The target is a YhbY family RNA-binding protein from Erysipelotrichia: MLTPQQKKTLKSLASTSKLRYQIGKNDLTPSLILMLDKALVAHELIKIDVMKGCSLPIMEIALDIANDLNAELVHVIGRVIVLYRKNKNNPKIKI

The starting nanobody, numbered sequentially along its chain: QVQLQESGGGLVQPGGSLRLSCAASGSSFEPNVMGWYRQVPGKERELVATINVLGNTTFADSARGRFTISRGNAKNTVYLQMNNLKPEDTAVYYCWSRYYGGGRYETWGQGTQVTVSS

Structure prediction before any mutation:
């Protein structure tokens, strides 16, 4: 569970990050979930663009992804979802 | 279309064990999440346990510590191991799955009766 200050710090870090992933018309495939899991292991903080070809409500996708990945939902702005998951074995981001 | 087939229900004494199995039909069906719900007559269907493609699990408080959930080697199979069964576990158990494909979809099995009675 992230504190308000931790979320603020992660939002700031995400604003300058170039790490981006995409959800397209095929939605949340198992392959995409496996890929995003590896991304969280490697980077802890990622941004996901929900492309216009995906017709699902953004918040519904965000909550499903966060739950499926055991990740914290840091922020949703427009069609961009920001997720954080600490790598306990190899922490990369200090919060 | 997509069918979920449960097996393993039955009658068992308190303290006993049962293992429920669920297999999904369709060679291209690959769910993000599979799991089990149960329903006692006159009550709403309630979550028991889920497992996703990463192996992450969730459990209702009533099931935590007594039940385990696992996926079979085939990705479209899920098992619920129920130990230390109590009369309040008596219900119809439904296999459930969530998947995506141009929308967000859920699929249910026909249900299997579990009865815990002395």
């Amino acid at each position: 569970m992230l504190t308000p200050q931790q979320k603020k710090t992660l939002k700031s870090l995400a604003s300058t990050s170039k790490l981006r992933y995409q959800i397209g018309k095929n939605d949340l495939t198992p392959s995409l979930i496996l890929m995003l899991d590896k991304a969280l292991v490697a980077h802890e903080l990622i941004k996901i663009d929900v492309m216009k070809g995906c017709s699902l409500p953004i918040m519904e996708i965000a909550l499903d992804i966060a739950n499926d990945l055991n990740a914290e939902l840091v922020h949703v702005i427009g069609r961009v979802i920001v997720l954080y998951r600490k790598n306990k074995n190899n922490p990369k981001i200090k919060i | 279309q997509v069918q979920l087939q449960e097996s393993g229900g039955g009658l068992v004494q308190p303290g006993g064990s049962l293992r429920l199995s669920c297999a999904a039909s369709g060679s291209s069906f690959e769910p993000n999440v599979m799991g089990w719900y149960r329903q006692v007559p006159g009550k709403e269907r309630e979550l028991v346990a889920t497992i996703n493609v990463l192996g992450n699990t969730t459990f209702a408080d009533s099931a935590r510590g007594r039940f385990t959930i696992s996926r079979g080697n085939a990705k479209n199979t899920v098992y619920l191991q129920m130990n230390n069964l109590k009369p309040e576990d008596t219900a119809v158990y439904y296999c459930w799955s969530r998947y995506y494909g141009g929308g967000r979809y859920e699929t249910w099995g026909q249900g299997t009766q579990v009865t815990v009675s002395s």

All structures and binding outcomes here are computed, not measured.

## Design 1

P31F+Y100H+G102V+G103K comes out far behind the starting design in the prediction, with no reliable pose. In the starting nanobody, P31 in CDR1 only grazes the target's P30. CDR3 does more: Y100 lies against target D27, L28 and L56 and hydrogen-bonds to D64, while the backbones of G102 and G103 hydrogen-bond to D27. Shrinking the ring and replacing both flexible glycines could upset this loop, though the damage can't be assigned to one substitution.

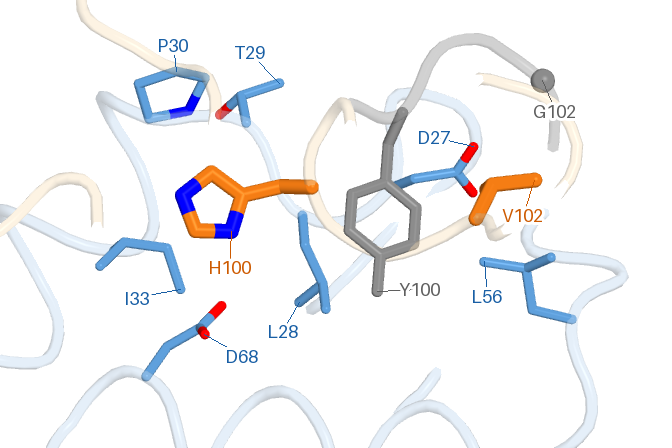
Y100H and G102V laid onto the earlier pose near target D27, L28 and L56, with old side chains gray, new ones orange and target residues blue. Throughout, dashed lines are the polar contacts of just the one model drawn; only those that persist from model to model count as bonds in the text.

## Design 2

With G101P+G103L, predicted binding is weaker. Position 101 in CDR3 merely trades a faint contact with target D27 for one with N26. Position 103 gives up its backbone hydrogen bond to D27, and the leucine only brushes target L56. The lost bond may matter, as may proline's restriction of the loop backbone.

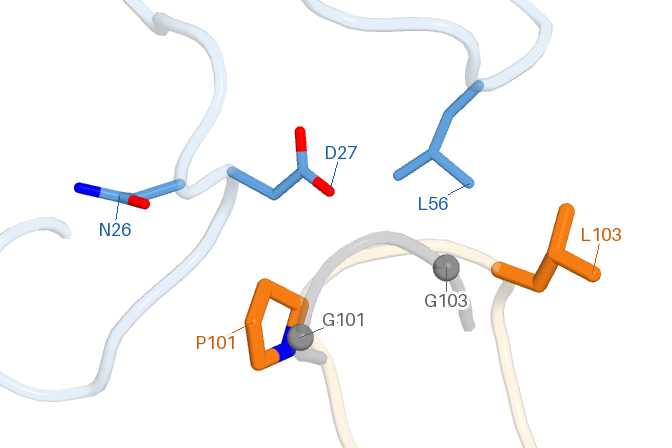
G103L and G101P with target N26, D27 and L56.

## Design 3

E30T+L54S is a predicted loss. Threonine in CDR1 rests on target P30 just as glutamate did, so the larger change is in CDR2. There, L54 covers the target's I33, L34, D37 and L69, whereas serine reaches only D37. The nanobody's N56 also loses its hydrogen bond to the backbone of target D68. Uncovering a mostly hydrophobic patch between helices is the likeliest cost.

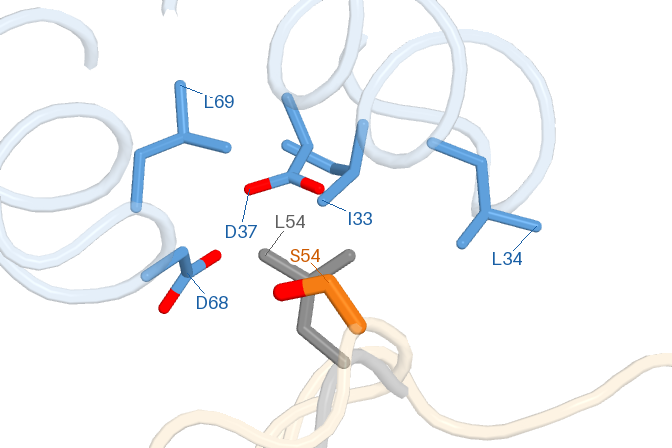
L54S with target I33, L34, D37 and L69.

## Design 4

Predicted binding is much weaker for L54N+Y100W, and the model cannot place the nanobody with confidence. Asparagine is close to leucine in size but offers a polar amide to target I33, L34 and L69. Tryptophan is bulkier than tyrosine and lacks the hydroxyl suited to bonding with target D64. Either could be responsible.

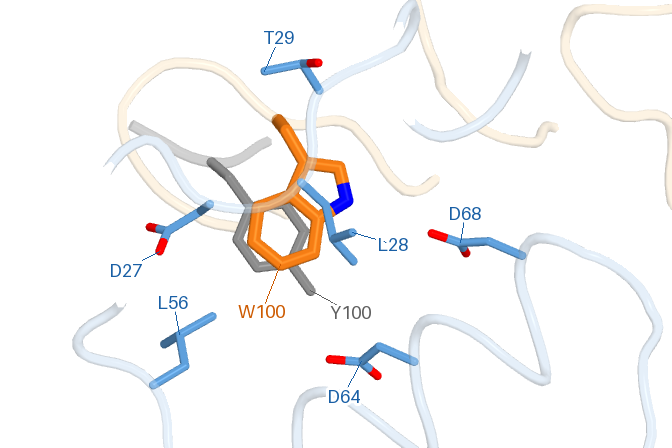
Y100W with target D27, L28, L56 and D64.

## Design 5

P31I+G103S comes out ahead in the prediction and becomes the working design. The contacts don't explain why. Isoleucine at 31 touches target P30 as lightly as proline did, and S103 loses the backbone hydrogen bond to target D27 for only a glancing contact with L56. That bond is evidently dispensable in the model, so its loss alone is a poor explanation for design 2.

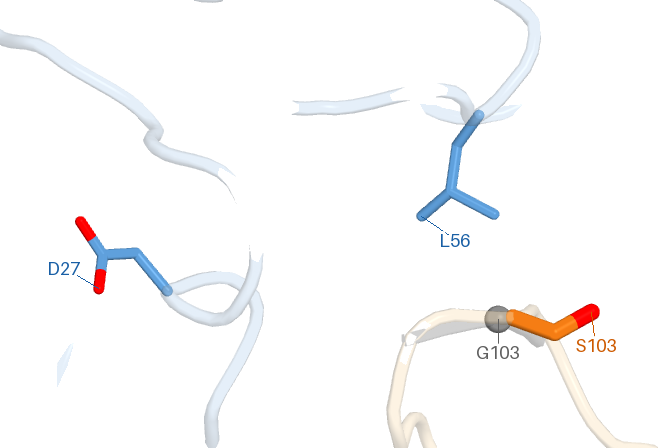
G103S with target D27 and L56.

## Design 6

N52Y+R98Y brings a large predicted loss, and no dependable pose emerges. In the working design, N52 in CDR2 hydrogen-bonds to the backbone of target D68, and R98 in CDR3 forms salt bridges with target D64 and D68. Tyrosines put bulky, neutral rings against this acidic helix face, and losing the positive charge is a plausible cause.

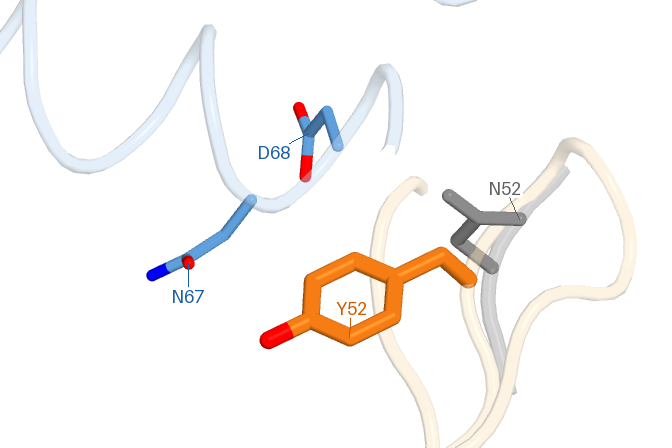
N52Y with target N67 and D68.

## Design 7

N52F+G102R leaves predicted binding about the same, so the working design stays. F52 replaces the hydrogen bond to target D68 with packing against D64, N67 and D68, and R102 leans on target L56, which glycine hardly reached.

The pose shifts. The nanobody's I31 settles onto target L28, T29 and P30, but its N32, V53 and L54 lose contact with target P30, I33 and D37, respectively. Gains and losses appear to cancel. Since a ring at 52 is tolerated here, R98Y becomes the stronger suspect in design 6.

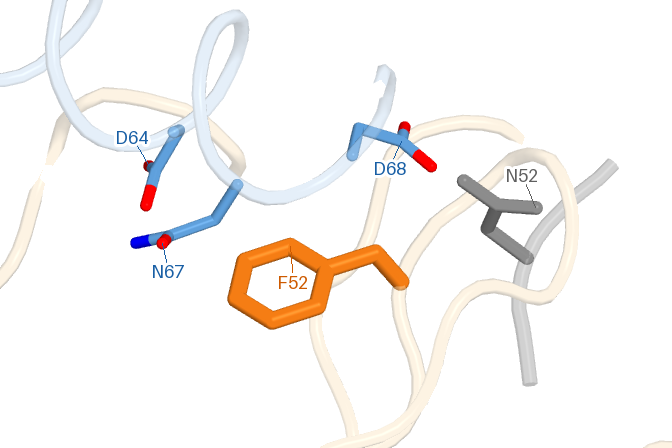
N52F with target D64, N67 and D68.

## Design 8

N32M+N52H falls far behind in the prediction. N32 in CDR1 was resting on target P30, while methionine finds no lasting contact. H52 packs against target D64, N67 and D68 and hydrogen-bonds to D64, but the nanobody moves. Its Y100 picks up target I33 and D68, while V53 leaves I33, N56 loses its bond to D68 and R98 stops packing on D64. The new contacts seem a poor exchange for the established ones.

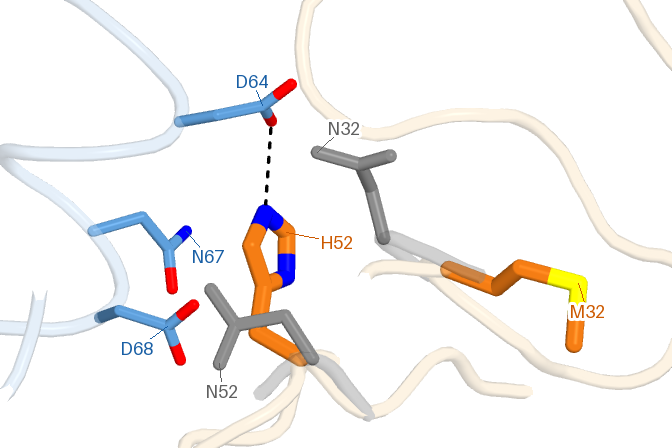
N32M and N52H near target D64, N67 and D68, with the old binder laid onto the new pose.

## Design 9

Predicted binding weakens with R98K+Y100L+S103P+R104G, all in CDR3. Lysine keeps the salt bridge to target D64 but not the one to D68. L100 lies against target L28, I33, D64 and I65, without tyrosine's hydrogen bond. P103 now meets target E60, but glycine at 104 forfeits arginine's salt bridges to E60 and D64.

In the shifted pose, the nanobody's N32 swaps target P30 for a hydrogen bond to D68, and its Y105 reaches target L56. The added packing probably fails to make up for poorer charge pairing.

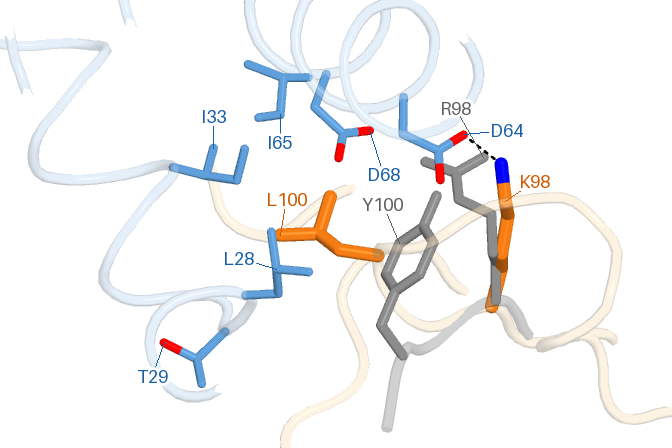
Y100L and R98K near target L28, I33, D64 and D68, with the old binder laid onto the new pose.

## Design 10

T58N+R98M+G102K+S103A comes out behind in the prediction. Position 58 in CDR2 stays clear of the target, K102 only skims target K25 and N26, and A103 loses serine's light touch on L56. More telling is that neutral M98 makes no steady contact where arginine paired with target D64 and D68.

The effects seem to spread along CDR3. Y100 loses target L56 and its hydrogen bond to D64, and R104 stops packing on target E60, although it gains a salt bridge to D27.

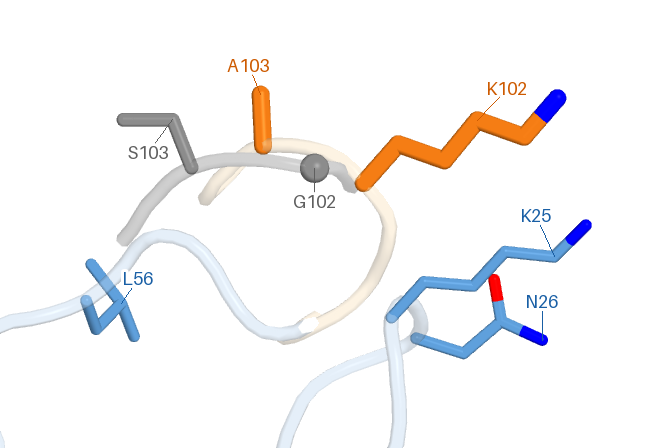
G102K and S103A with target K25, N26 and L56.

## Design 11

For E30M+N32E+L54Y+R98K, the predicted loss is large and the pose is uncertain. Both CDR1 residues were lying against target P30, and glutamate at 32 adds negative charge near an already acidic surface. Tyrosine may crowd the patch that L54 covers, and lysine offers fewer bonding options than arginine to target D64 and D68.

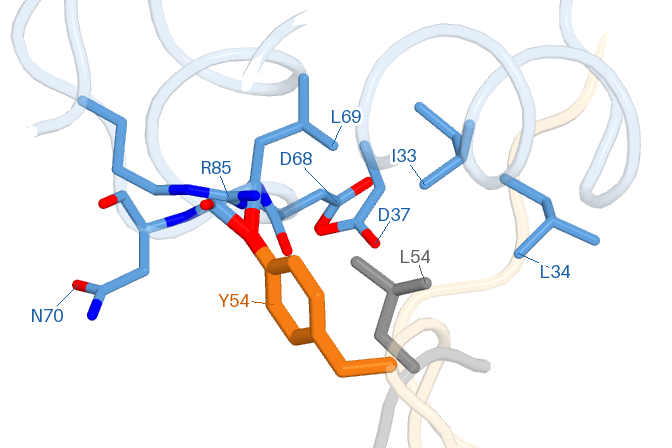
L54Y with target I33, L34, D37 and L69.

## Design 12

L54Y+R98K on its own also makes predicted binding much weaker, again without a trustworthy pose. The CDR1 substitutions in design 11 are therefore not needed for that collapse. Design 9 kept a pose with K98, which points toward tyrosine fitting badly against target I33, L34 and L69, although L54Y is not tested alone.

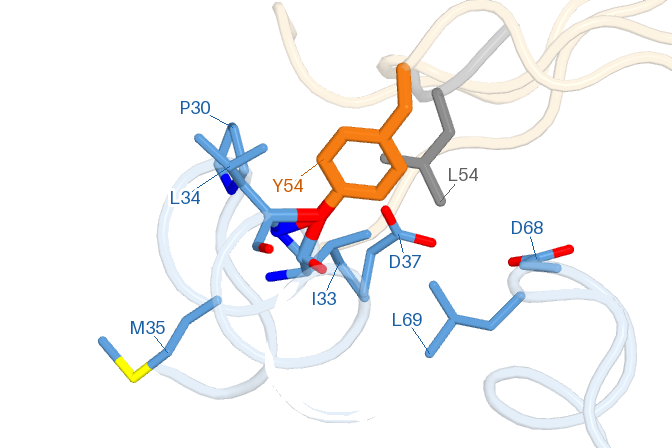
L54Y with target I33, L34, D37, D68 and L69.

## Design 13

T58A+Y100R lands far behind in the prediction, with no convincing placement on the target. T58 has no steady contact to lose, so suspicion falls on position 100. Arginine might seem a good partner for target D64, but tyrosine both bonds to that residue and lays its ring against target L28 and L56. A flexible, charged side chain probably can't do both jobs.

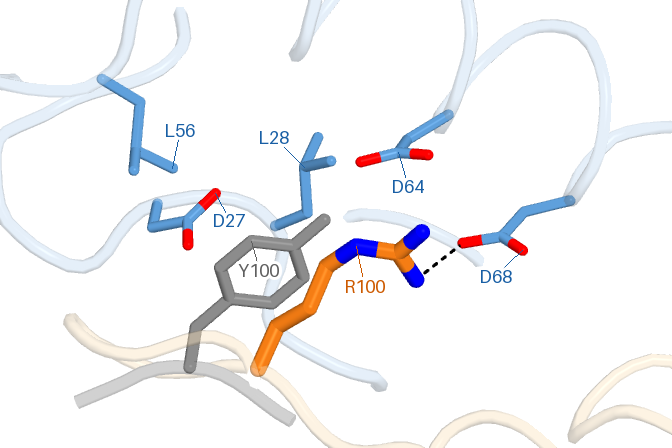
Y100R with target L28, L56 and D64.

## Design 14

R98I+R104T gives much weaker predicted binding and no well-defined complex. Together, these CDR3 arginines pair with target E60, D64 and D68, which sit on successive turns of one helix. Isoleucine and threonine are short and uncharged, so neither can form those salt bridges. This supports the importance of the pair without separating their contributions.

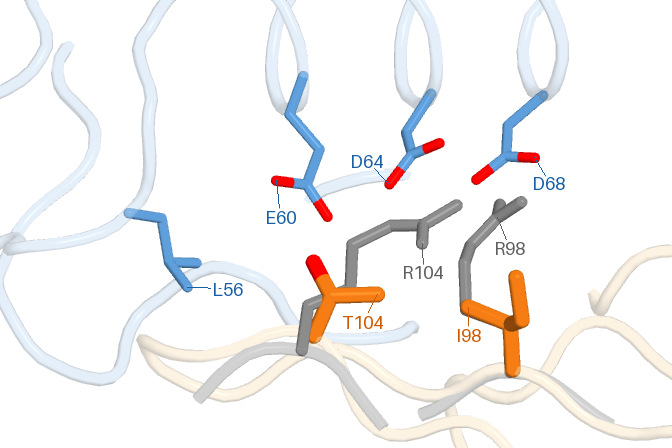
R98I and R104T laid onto the earlier pose near target E60, D64 and D68.

## Design 15

E30D+N32I is a predicted gain and takes over as the working design. Where N32 lay against only target P30, isoleucine spans T29, P30 and I33, putting a branched hydrophobic side chain on a largely nonpolar surface. That broader packing is the likely benefit. It comes even though the shorter D30 hardly reaches target P30 and the nanobody's R104 loses its salt bridge to target E60.

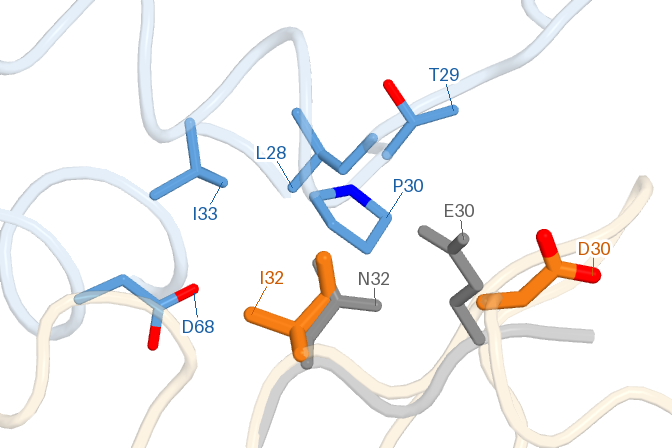
N32I and E30D with target T29, P30 and I33.

## Design 16

D30I+I32N comes out behind the new working design in the prediction. I30 packs against target P30, and the restored N32 touches P30 and hydrogen-bonds to target D68. However, position 32 no longer covers T29 and I33, and the nanobody's Y100 loses contact with target D27. Isoleucine seems more useful at 32 than at 30, which fits the reading of design 15.

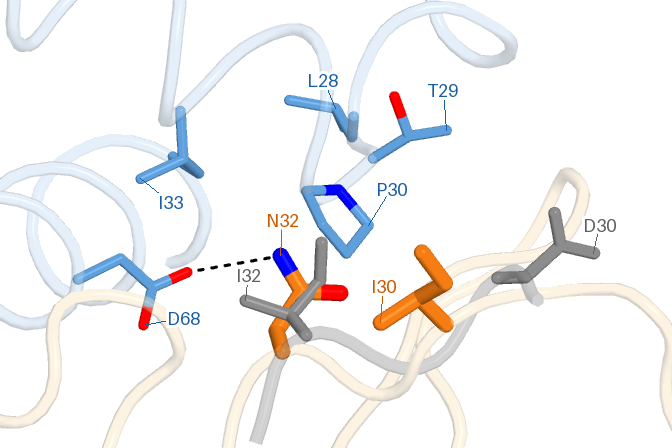
I32N and D30I with target T29, P30, I33 and D68.

## Design 17

With V33A+N56L+G101N+Y105Q, predicted binding is stronger, and the substitutions are kept. L56 in CDR2 exchanges asparagine's hydrogen bond to the target D68 backbone for light contact with D68, L69 and N70. In CDR1, A33 drops valine's faint contact with D68. In CDR3, N101 grazes target D27 as glycine did, position 105 stays off the target, and R98 no longer packs on target D64. These contacts offer no clear reason for the gain, and no single substitution can be credited.

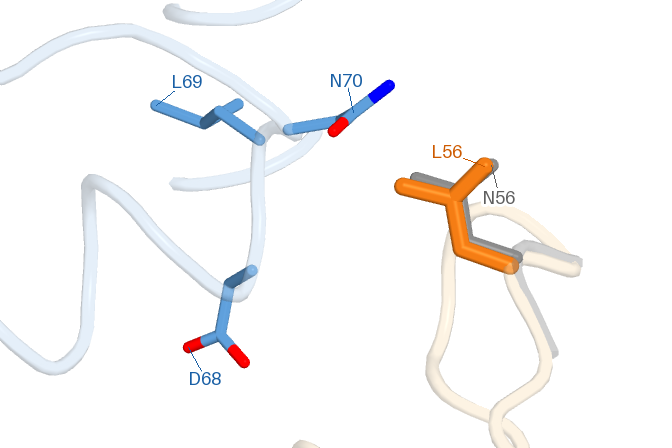
N56L with target D68, L69 and N70.

## What the predictions favor

Design 17 is the best overall, with a confidently modelled interface and much stronger predicted binding than the start. It carries E30D+P31I+N32I+V33A+N56L+G101N+G103S+Y105Q.

Its sequence: QVQLQESGGGLVQPGGSLRLSCAASGSSFDIIAMGWYRQVPGKERELVATINVLGLTTFADSARGRFTISRGNAKNTVYLQMNNLKPEDTAVYYCWSRYYNGSRQETWGQGTQVTVSS

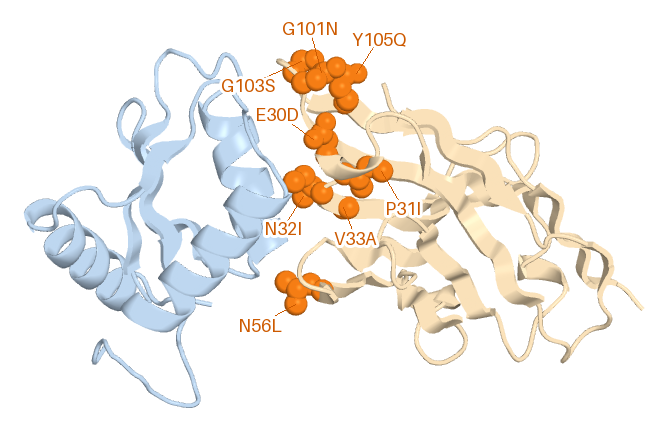
The final complex, with the target pale blue, the nanobody pale orange and side chains that differ from the start as orange spheres.

On the target's hydrophobic surface around P30, I33, L34 and L69, the predictions favor medium-sized aliphatic side chains. The nanobody's I32 and V53 cover P30 and I33, while L54 covers I33, L34, D37 and L69. Every design with a polar or aromatic replacement for L54 falls behind.

Along the target's acidic helix, they favor arginine at nanobody positions 98 and 104. In the final model, R98 forms a salt bridge with D68, while R104 pairs with D64 and packs against E60. The nanobody's N52 adds a hydrogen bond to the D68 backbone, though a design with phenylalanine there holds level.

Between these surfaces, tyrosine is favored at nanobody position 100, where it packs against target D27, L28, L56 and D64 and hydrogen-bonds to D64. Nearby, G102 uses its backbone to bond with target D27 and S55. The original hydrogen bonds from nanobody positions 56 and 103 appear expendable.

Because substitutions always come in combination, these preferences are inferences. The predictions argue most consistently against replacing L54 or Y100 and against removing the arginines that face the acidic helix.